Designing an antibody against a bacterial ferredoxin-type protein

The target is a bacterial 2Fe-2S ferredoxin-type domain-containing protein: MPIVTLMPSGRFIEVPSGTLLFDAACRAGLPVASSCSAEAVCGKCVMKIQSGMEKLSAPTEHEKRLLLRDKREASERISCMVRLYGDCTVSTSYW

The starting antibody Fv, numbered sequentially along its heavy (H:) and light (L:) chains, is: VH: EVQLVQSGAEVKKPGESLKISCRGSGYKYRLPVLGWVRQMPGKGLEWMGIINPSDSDTRYSPSFQGQVTISADKSINTAYLQWSSLKASDTAMYYCARMGGIRMDEDKGDQYWGQGTLVTVSS VL: DIQMTQSPSSLSASVGDRVTITCRASQSIGNSLNWYQQKPGKTPKLLIYAASKLASGVPSRFSGSGSGTDFTLTISSLQPEDFATYYCQQDYVDGKYSFGQGTKVEIK

Predicted structure:
């Protein structure tokens, strides 16, 4: 069962394998920026992957287009399009 | 099963350095975030800071920024609290704690606390 | 910095009494509020997290309520083992946690 660590708040949550990163962060009680209710349209629920990128689902072409459009860093993922398969640490500027 | 074991009590003089430890153990031990808490004699609890041992990402409470160093060695599941120059006002009990984990399928909070390390700094 | 203010500083109550303790945050913290119990000479114990959720193994006579800036811990029927000091603590979004000053509960 993956553990997601959310920095800088220091919260963590143990979730079933295949859980959406967005859902894990919301269940941990942290605000997640979204204008699309996690429907992968707006690209605003971006998180930095501090560690464990290799434990996450690979980006779809749709996710890649949104990340490129918004000029996101290589360490950044759209949380509503990411599934968790192992331990990771994630952050945003507003946690 | 999961345990946080702290180093033993310390008696020091003002101006001396000190490094105390908190070691995690348990069958399926994982230490995603550790915090340090001070309790001065007869006083309440004070958060000092937190560390993520996986990458040493460290966050200090404003009152403790620049006053102590929090560090970790993930290879031995140990976190540290360190002073370069102790003051008499550093006399306190110091706790380490594994912070605010929850399980999505149970929606329950768990925490683990070390037994405490008493630090006495004689004036 | 987020200041946490508890009220009262201490209280005395009888076994069976309903006891309430309040905690106020200096700014909105949503539901990011925990309650701890500490008995003399012991380590702190988590009672309530996320303002209202009971931690593992905590008796159901303990409950938490509130959101934003105003929070309450309630003990519905005080028991002799509830003699302790209670702390609220915020774990809002920046890793800079803070505790309230504590409330000592004495049982007559």
């Amino acid at each position: 069962m993956p553990i997601v660590t959310l920095m800088p708040s220091g919260r963590f949550i143990e979730v079933p394998s295949g859980t959406l990163l967005f859902d894990a962060a919301c269940r941990a009680g942290l605000p997640v920026a979204s204008s699309c209710s996690a429907e992968a349209v707006c690209g605003k629920c971006v998180m930095k992957i501090q560690s464990g990128m290799e434990k996450l689902s690979a980006p779809t072409e749709h996710e890649k287009r949104l990340l490129l459009r918004d000029k996101r860093e290589a360490s950044e993922r759209i949380s509503c399009m990411v599934r968790l398969y192992g331990d990771c640490t994630v952050s945003t500027s507003y946690w | 099963e999961v345990q946080l074991v702290q180093s033993g009590a310390e008696v020091k003089k003002p101006g001396e350095s000190l490094k105390i430890s908190c070691r995690g153990s348990g069958y399926k031990y994982r230490l995603p975030v550790l915090g340090w808490v001070r309790q001065m004699p007869g006083k309440g609890l004070e958060w000092m800071g937190i560390i993520n041992p996986s990458d040493s990402d460290t966050r200090y409470s404003p009152s403790f920024q620049g006053q102590v160093t929090i560090s970790a060695d993930k290879s031995i599941n140990t976190a540290y609290l360190q002073w370069s120059s102790l003051k008499a006002s550093d006399t306190a009990m110091y706790y380490c704690a594994r912070m605010g984990g929850i399980r999505m399928d149970e929606d329950k909070g768990d925490q683990y606390w070390g037994q405490g390390t008493l630090v006495t700094v004689s004036s | 910095d987020i200041q946490m203010t508890q009220s009262p500083s201490s209280l005395s109550a009888s076994v069976g009494d309903r006891v309430t303790i309040t905690c106020r945050a200096s700014q909105s913290i949503g539901n990011s509020l925990n309650w701890y119990q500490q008995k003399p000479g012991k380590t702190p114990k988590l009672l309530i997290y996320a303002a209202s959720k009971l931690a593992s193994g905590v008796p159901s006579r303990f409950s938490g309520s509130g959101s934003g800036t105003d929070f309450t811990l309630t003990i519905s029927s005080l028991q002799p083992e509830d003699f302790a000091t209670y702390y609220c603590q915020q774990d809002y979004v920046d890793g800079k946690y803070s505790f309230g000053q504590g409330t000592k509960v004495e049982i007559k």

Every structure and verdict on binding here is a computed prediction, untested by experiment.

Q: The starting design, our first parent, has no reliable pose and so no defined contacts. What does H:V33T+H:I102Y, in CDR-H1 and CDR-H3, do?

A: The mutant is predicted to bind worse and is dropped. It also lacks a reliable pose, so contacts offer no explanation.

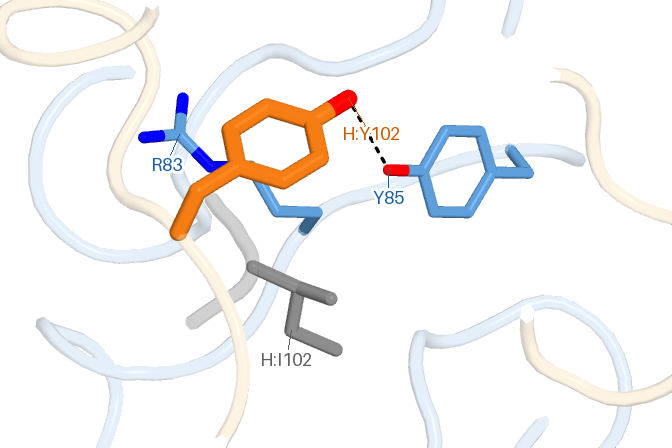
H:I102Y near target R83 and Y85, with the parent overlaid on the mutant's pose (old side chain gray, new orange, target blue). Here and below, any dashes link polar atoms that lie close in one sampled model; the description keeps to bonds found in a majority of the models.

Q: From the same start, how does H:G100V+L:K53R+L:Y97H fare, in CDR-H3, CDR-L2 and CDR-L3?

A: It is predicted to bind better and becomes the parent. A pose emerges: H:V100 grazes target R11 and F12 (target residues carry no prefix), while L:H97 packs against S9 and hydrogen-bonds to its backbone. L:R53 finds no consistent partner. The new contacts may anchor the antibody, but no single replacement can be credited.

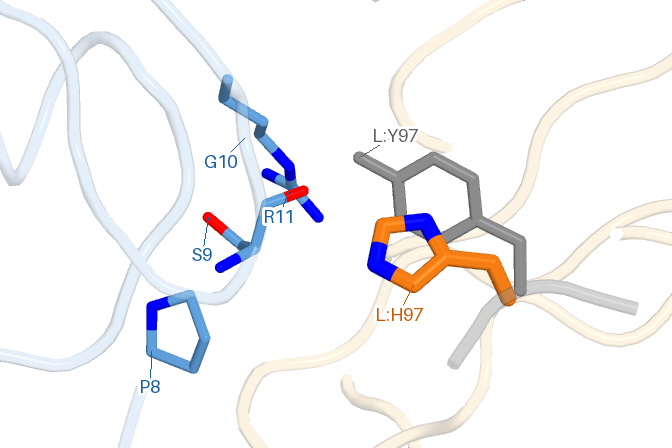
L:Y97H beside target P8, S9, G10 and R11.

Q: H:R30 in CDR-H1 bonds to the M1 backbone, rests on I3 and forms a salt bridge with D87; H:V100 grazes R11 and F12. What about H:R30I+H:V100F?

A: The calculation strongly disfavors the pair, and the pose is lost. Isoleucine cannot supply arginine's polar bonds, and phenylalanine may be too bulky; either could be responsible.

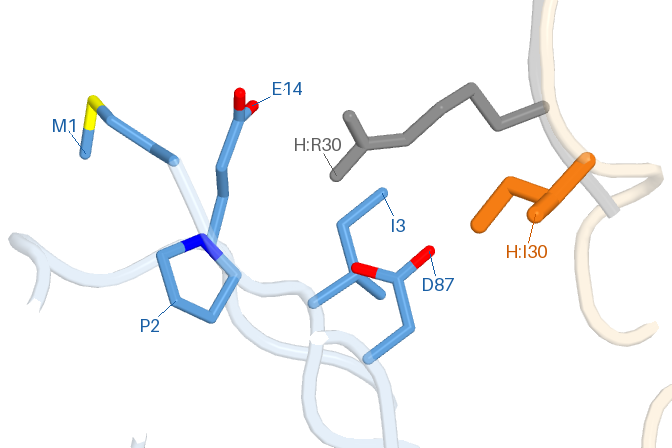
H:R30I overlaid on the parent's pose, near target M1, I3 and D87.

Q: H:M99 in CDR-H3 packs against G10, and L:S32 in CDR-L1 hydrogen-bonds to R11. What follows from H:M99G+L:S32E?

A: The pair is predicted to be helpful and is carried forward. H:G99 only brushes G10 and F12, while L:E32 lies against L30 and W95. H:V100 gains a backbone hydrogen bond with F12, and H:E106 and L:R53 bond to R27, though contacts with I3, P8 and I13 are lost. Removing methionine may let CDR-H3 settle against the target's strand.

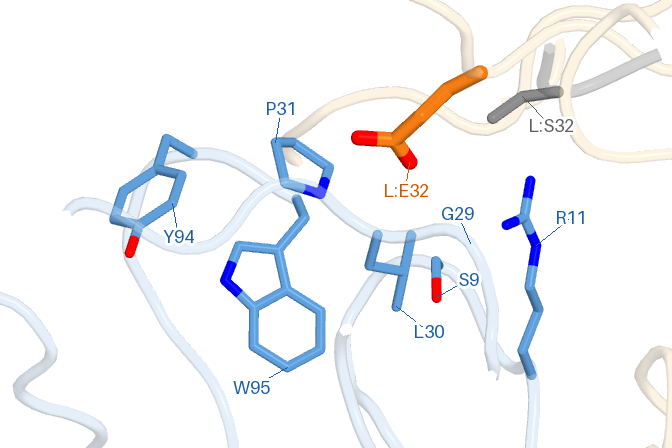
L:S32E near target R11, L30 and W95.

Q: H:S54 in CDR-H2 skims S51 and T89. H:I102 pairs its backbone with F12 and E14 and packs against I13 and A28. How does H:S54G+H:I102L do?

A: It is predicted to bind far worse, with no dependable pose. Leucine lacks isoleucine's strand-favoring β-branch, and glycine may loosen CDR-H2, but their effects cannot be separated.

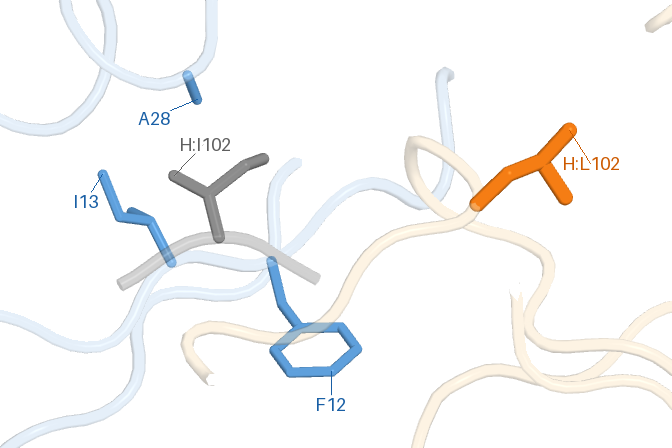
H:I102L overlaid on the parent's pose, beside target F12, I13 and A28.

Q: What if H:I102F alone replaces that isoleucine against I13 and A28?

A: This replacement is predicted to be very damaging, leaving no reliable pose. The ring probably fits poorly between strand and helix, which could also disrupt the backbone pairing.

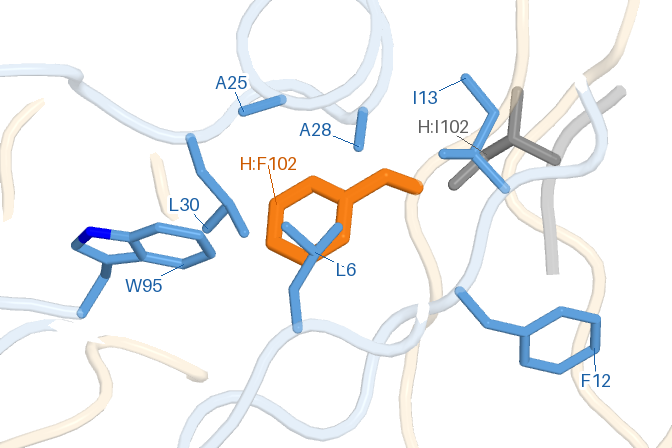
H:I102F overlaid on the parent's pose, among target F12, I13, A28 and L30.

Q: L:D94 in CDR-L3 makes only slight contact with P8. What is the effect of L:D94I?

A: Predicted binding is much worse, and the pose dissolves. So light a contact does not explain this; aspartate may help shape the loop.

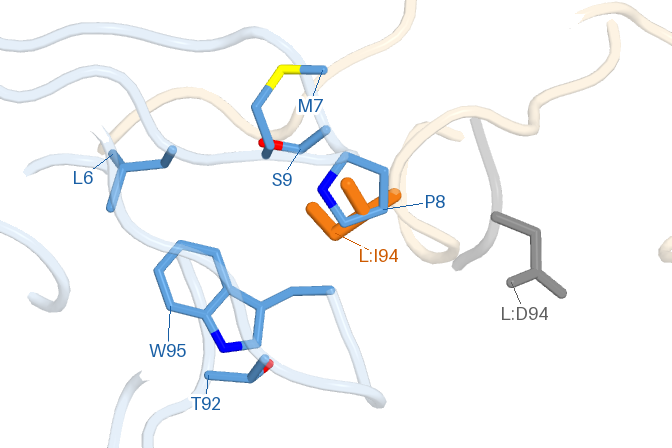
L:D94I overlaid on the parent's pose, near target P8, S9 and W95.

Q: Its neighbor L:G95 also just brushes P8. How does L:G95S fare?

A: It is strongly disfavored by the calculation, which finds no convincing pose. The contacts give no reason, though this parent may depend on glycine's backbone freedom.

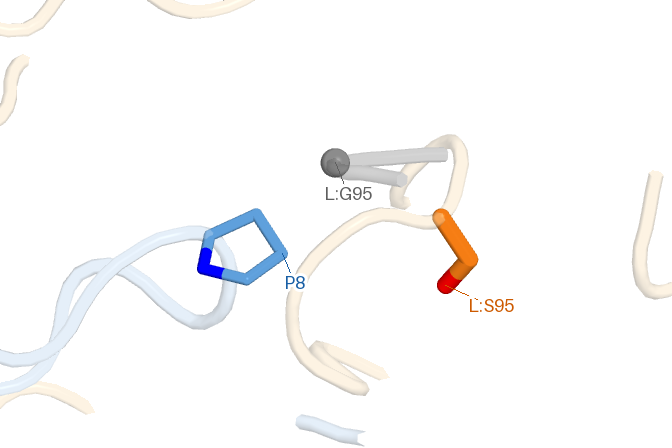
L:G95S overlaid on the parent's pose, beside target P8.

Q: H:V100 pairs its backbone with F12, and H:R103 packs against E14 and forms a salt bridge with it. What does H:V100W+H:R103I bring?

A: The mutant is predicted to bind far worse, although it keeps a pose. H:W100 retains the backbone bond and packs against R11 and A28, but H:I103 scarcely reaches E14. H:I102 loses A28, and H:M104 loses T19 and its backbone bond with E14. Tryptophan may crowd the loop, or the missing salt bridge may loosen it.

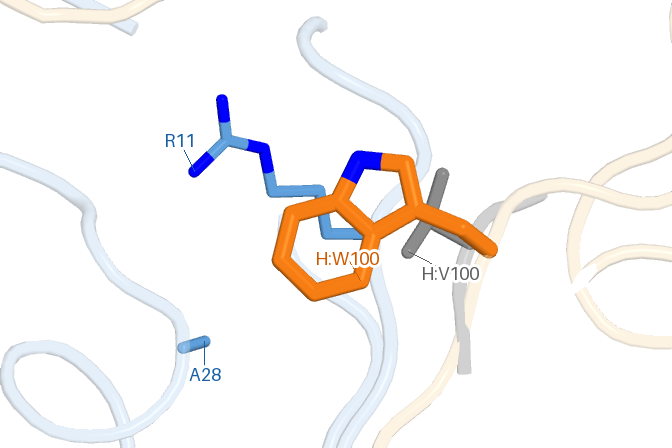
H:V100W beside target R11 and A28.

Q: H:V33 rests on G10, and L:G95 brushes P8. What comes of H:V33P+L:G95T?

A: Together they are predicted to be very harmful, and no firm pose remains. The serine result casts suspicion on L:G95T, but proline's role is unresolved.

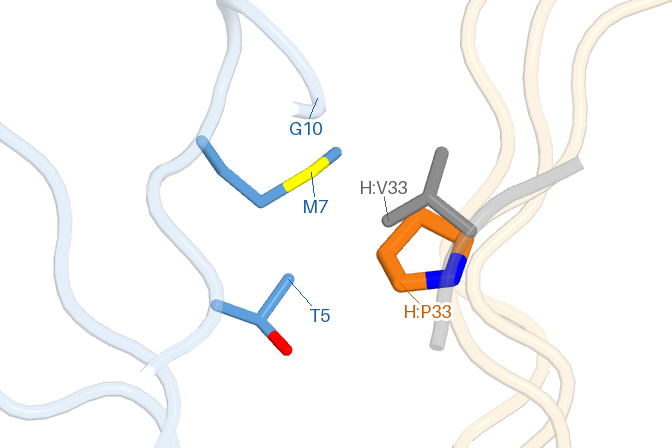
H:V33P overlaid on the parent's pose, near target T5, M7 and G10.

Q: L:G30 in CDR-L1 has no consistent contact, L:V93 in CDR-L3 packs against S93, and L:G95 brushes P8. What about L:G30Y+L:V93S+L:G95T?

A: The calculation heavily disfavors this mutant, and the pose disappears. Replacing L:G95 is again a suspect, although lost valine packing or tyrosine's bulk could contribute.

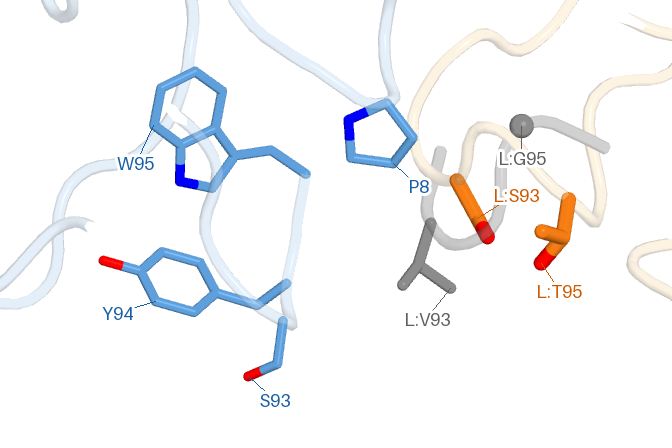
L:V93S+L:G95T overlaid on the parent's pose, near target P8, S93, Y94 and W95.

Q: L:E32 lies against L30 and W95. What happens on reverting it with L:E32S?

A: The reversion is predicted to be harmless, with no clear gain, so the parent stays. Serine just touches R11; H:R103 stops packing on E14, and H:E106 loses its bond to R27. Since glutamate appears dispensable, H:M99G probably supplied the earlier improvement.

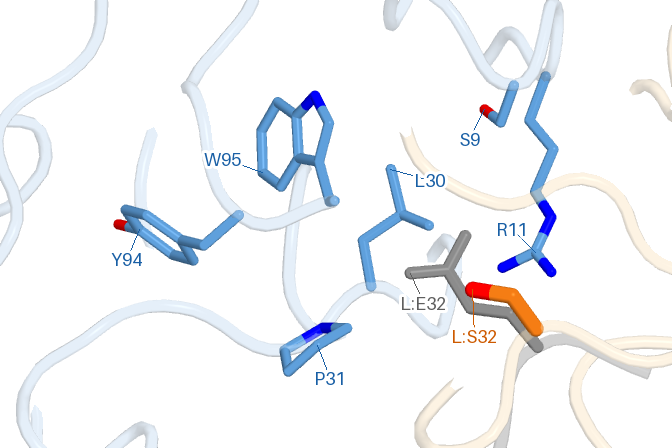
L:E32S near target R11, L30 and W95.

Q: In this parent, L:H97 packs against S9 and hydrogen-bonds to the P8 backbone. How does L:H97I do?

A: It is predicted to bind much worse and has no reliable pose. Isoleucine's side chain cannot hydrogen-bond, so a polar anchor on this target loop is probably lost.

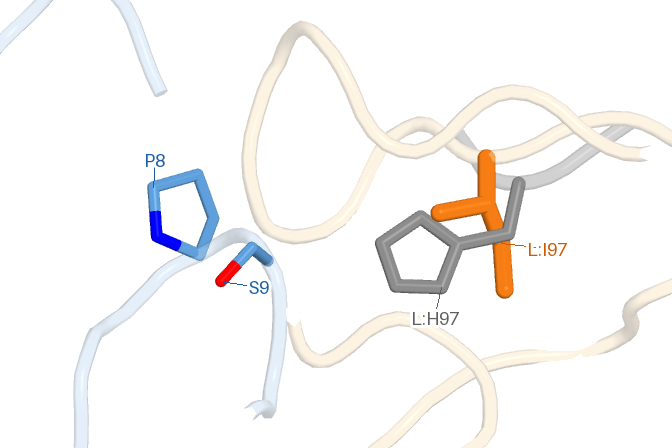
L:H97I overlaid on the parent's pose, beside target P8 and S9.

Q: H:G101 in CDR-H3 makes glancing contact with F12. What does H:G101F do?

A: The replacement is predicted to be advantageous and joins the parent. The ring packs against F12 and E14, while H:R103 gives up its own packing on E14. H:R59 also reaches P8, and L:E32 reaches P31. Alternate side chains of a strand point the same way, so phenylalanine likely covers a surface that glycine left bare.

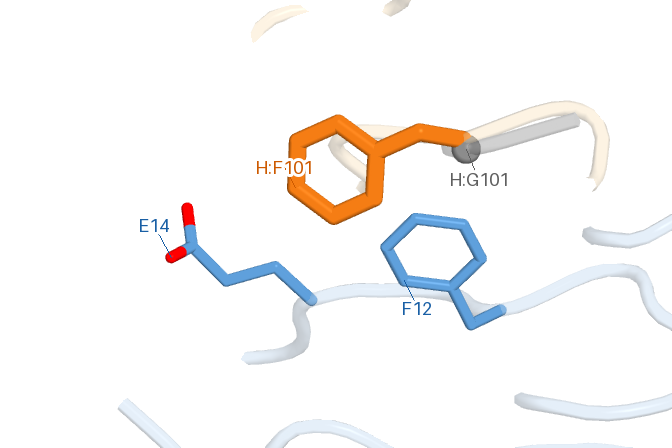
H:G101F beside target F12 and E14.

Q: H:V33 now packs against M7 and G10, while L:L33 in CDR-L1 grazes R11. What is the result of H:V33P+L:L33W?

A: The calculation favors this mutant, making it the parent. H:P33 adds T5 to valine's contacts. L:W33 still only grazes R11, but neighboring L:N34 gains a hydrogen bond to it. These gains may outweigh the lost salt bridges to D87 and E14 and the lost H:M104 contact with P16. Neither replacement is isolated, but proline is evidently acceptable in this setting.

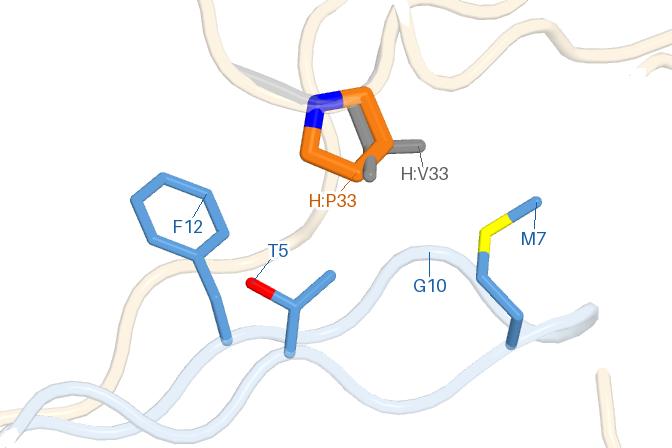
H:V33P near target T5, M7, G10 and F12.

Q: H:N52 in CDR-H2 packs against M7. How does H:N52T fare?

A: Binding is predicted to be far worse. Threonine still meets M7, but the pose shifts, costing the L:N34 bond to R11 and the L:H97 packing on S9. Its branched side chain may nudge the whole antibody out of position.

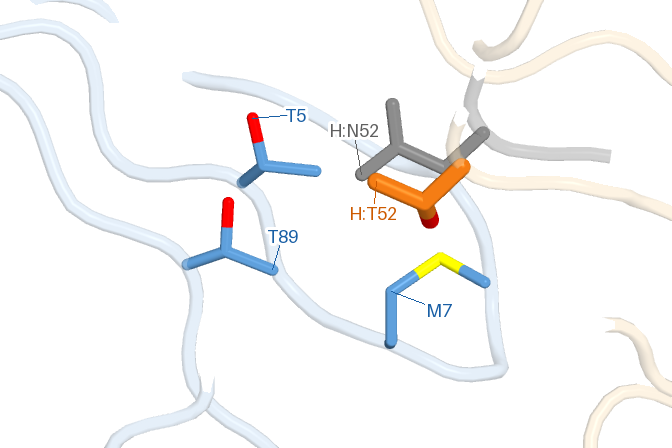
H:N52T near target T5, M7 and T89.

Q: L:Y92 in CDR-L3 packs against P31, and L:G95 now pairs its backbone with W95. What does L:Y92K+L:G95L do?

A: The pair is predicted to be tolerated, about level with the parent, which is retained. Lysine barely reaches P31, leucine has no lasting contact, and the bonds from L:N34 to R11 and L:D94 to W95 disappear. Glycine is therefore not always required here; a stronger interface elsewhere may compensate.

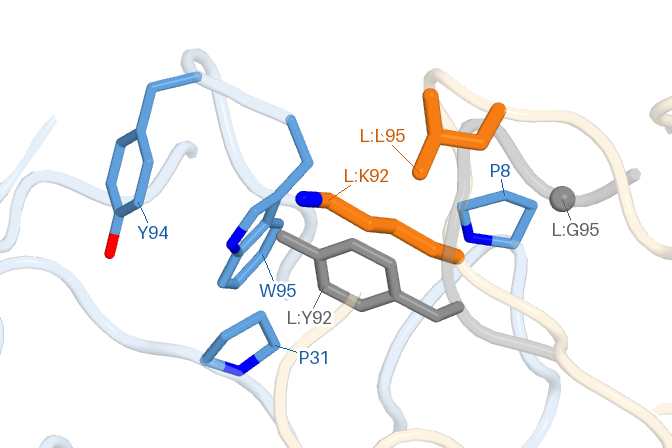
L:Y92K+L:G95L near target P8, P31, Y94 and W95.

The best design overall, predicted to bind far better than the start and with a confidently modelled interface, carries H:V33P+H:M99G+H:G100V+H:G101F+L:S32E+L:L33W+L:K53R+L:Y97H: VH: EVQLVQSGAEVKKPGESLKISCRGSGYKYRLPPLGWVRQMPGKGLEWMGIINPSDSDTRYSPSFQGQVTISADKSINTAYLQWSSLKASDTAMYYCARGVFIRMDEDKGDQYWGQGTLVTVSS VL: DIQMTQSPSSLSASVGDRVTITCRASQSIGNEWNWYQQKPGKTPKLLIYAASRLASGVPSRFSGSGSGTDFTLTISSLQPEDFATYYCQQDYVDGKHSFGQGTKVEIK

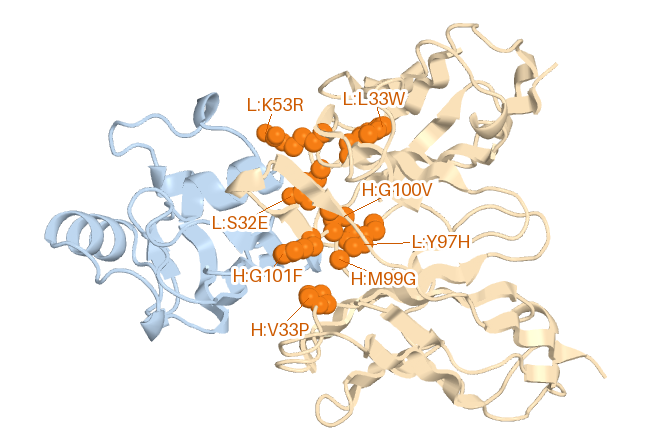
The final complex, with the target pale blue, the binder pale orange and the side chains that differ from the start as orange spheres.

The predictions favor a binder that pairs its backbone with the target's strand at F12 and E14, here through H:V100, H:I102 and H:M104. They prefer glycine at H:99, valine at H:100, an aromatic ring at H:101 over F12 and E14, and isoleucine at H:102 against I13 and A28. H:M104 extends this packing toward V15, T19, D23 and R27.

Around that core, the favored design places compact H:P33 and H:N52 against M7, and offers polar partners to S9 (L:H97), R11 (L:N34 and L:D91) and Q50 (H:D55 and H:D57). The salt bridges to D87 and E14 appear expendable, as does glutamate at L:32.

The calculation argues against phenylalanine at H:102, threonine at H:52, and isoleucine at L:94 or L:97. Large rings at H:100 are suspect, though tested only in combination, and replacing L:G95 is risky in some backgrounds despite its modest contacts.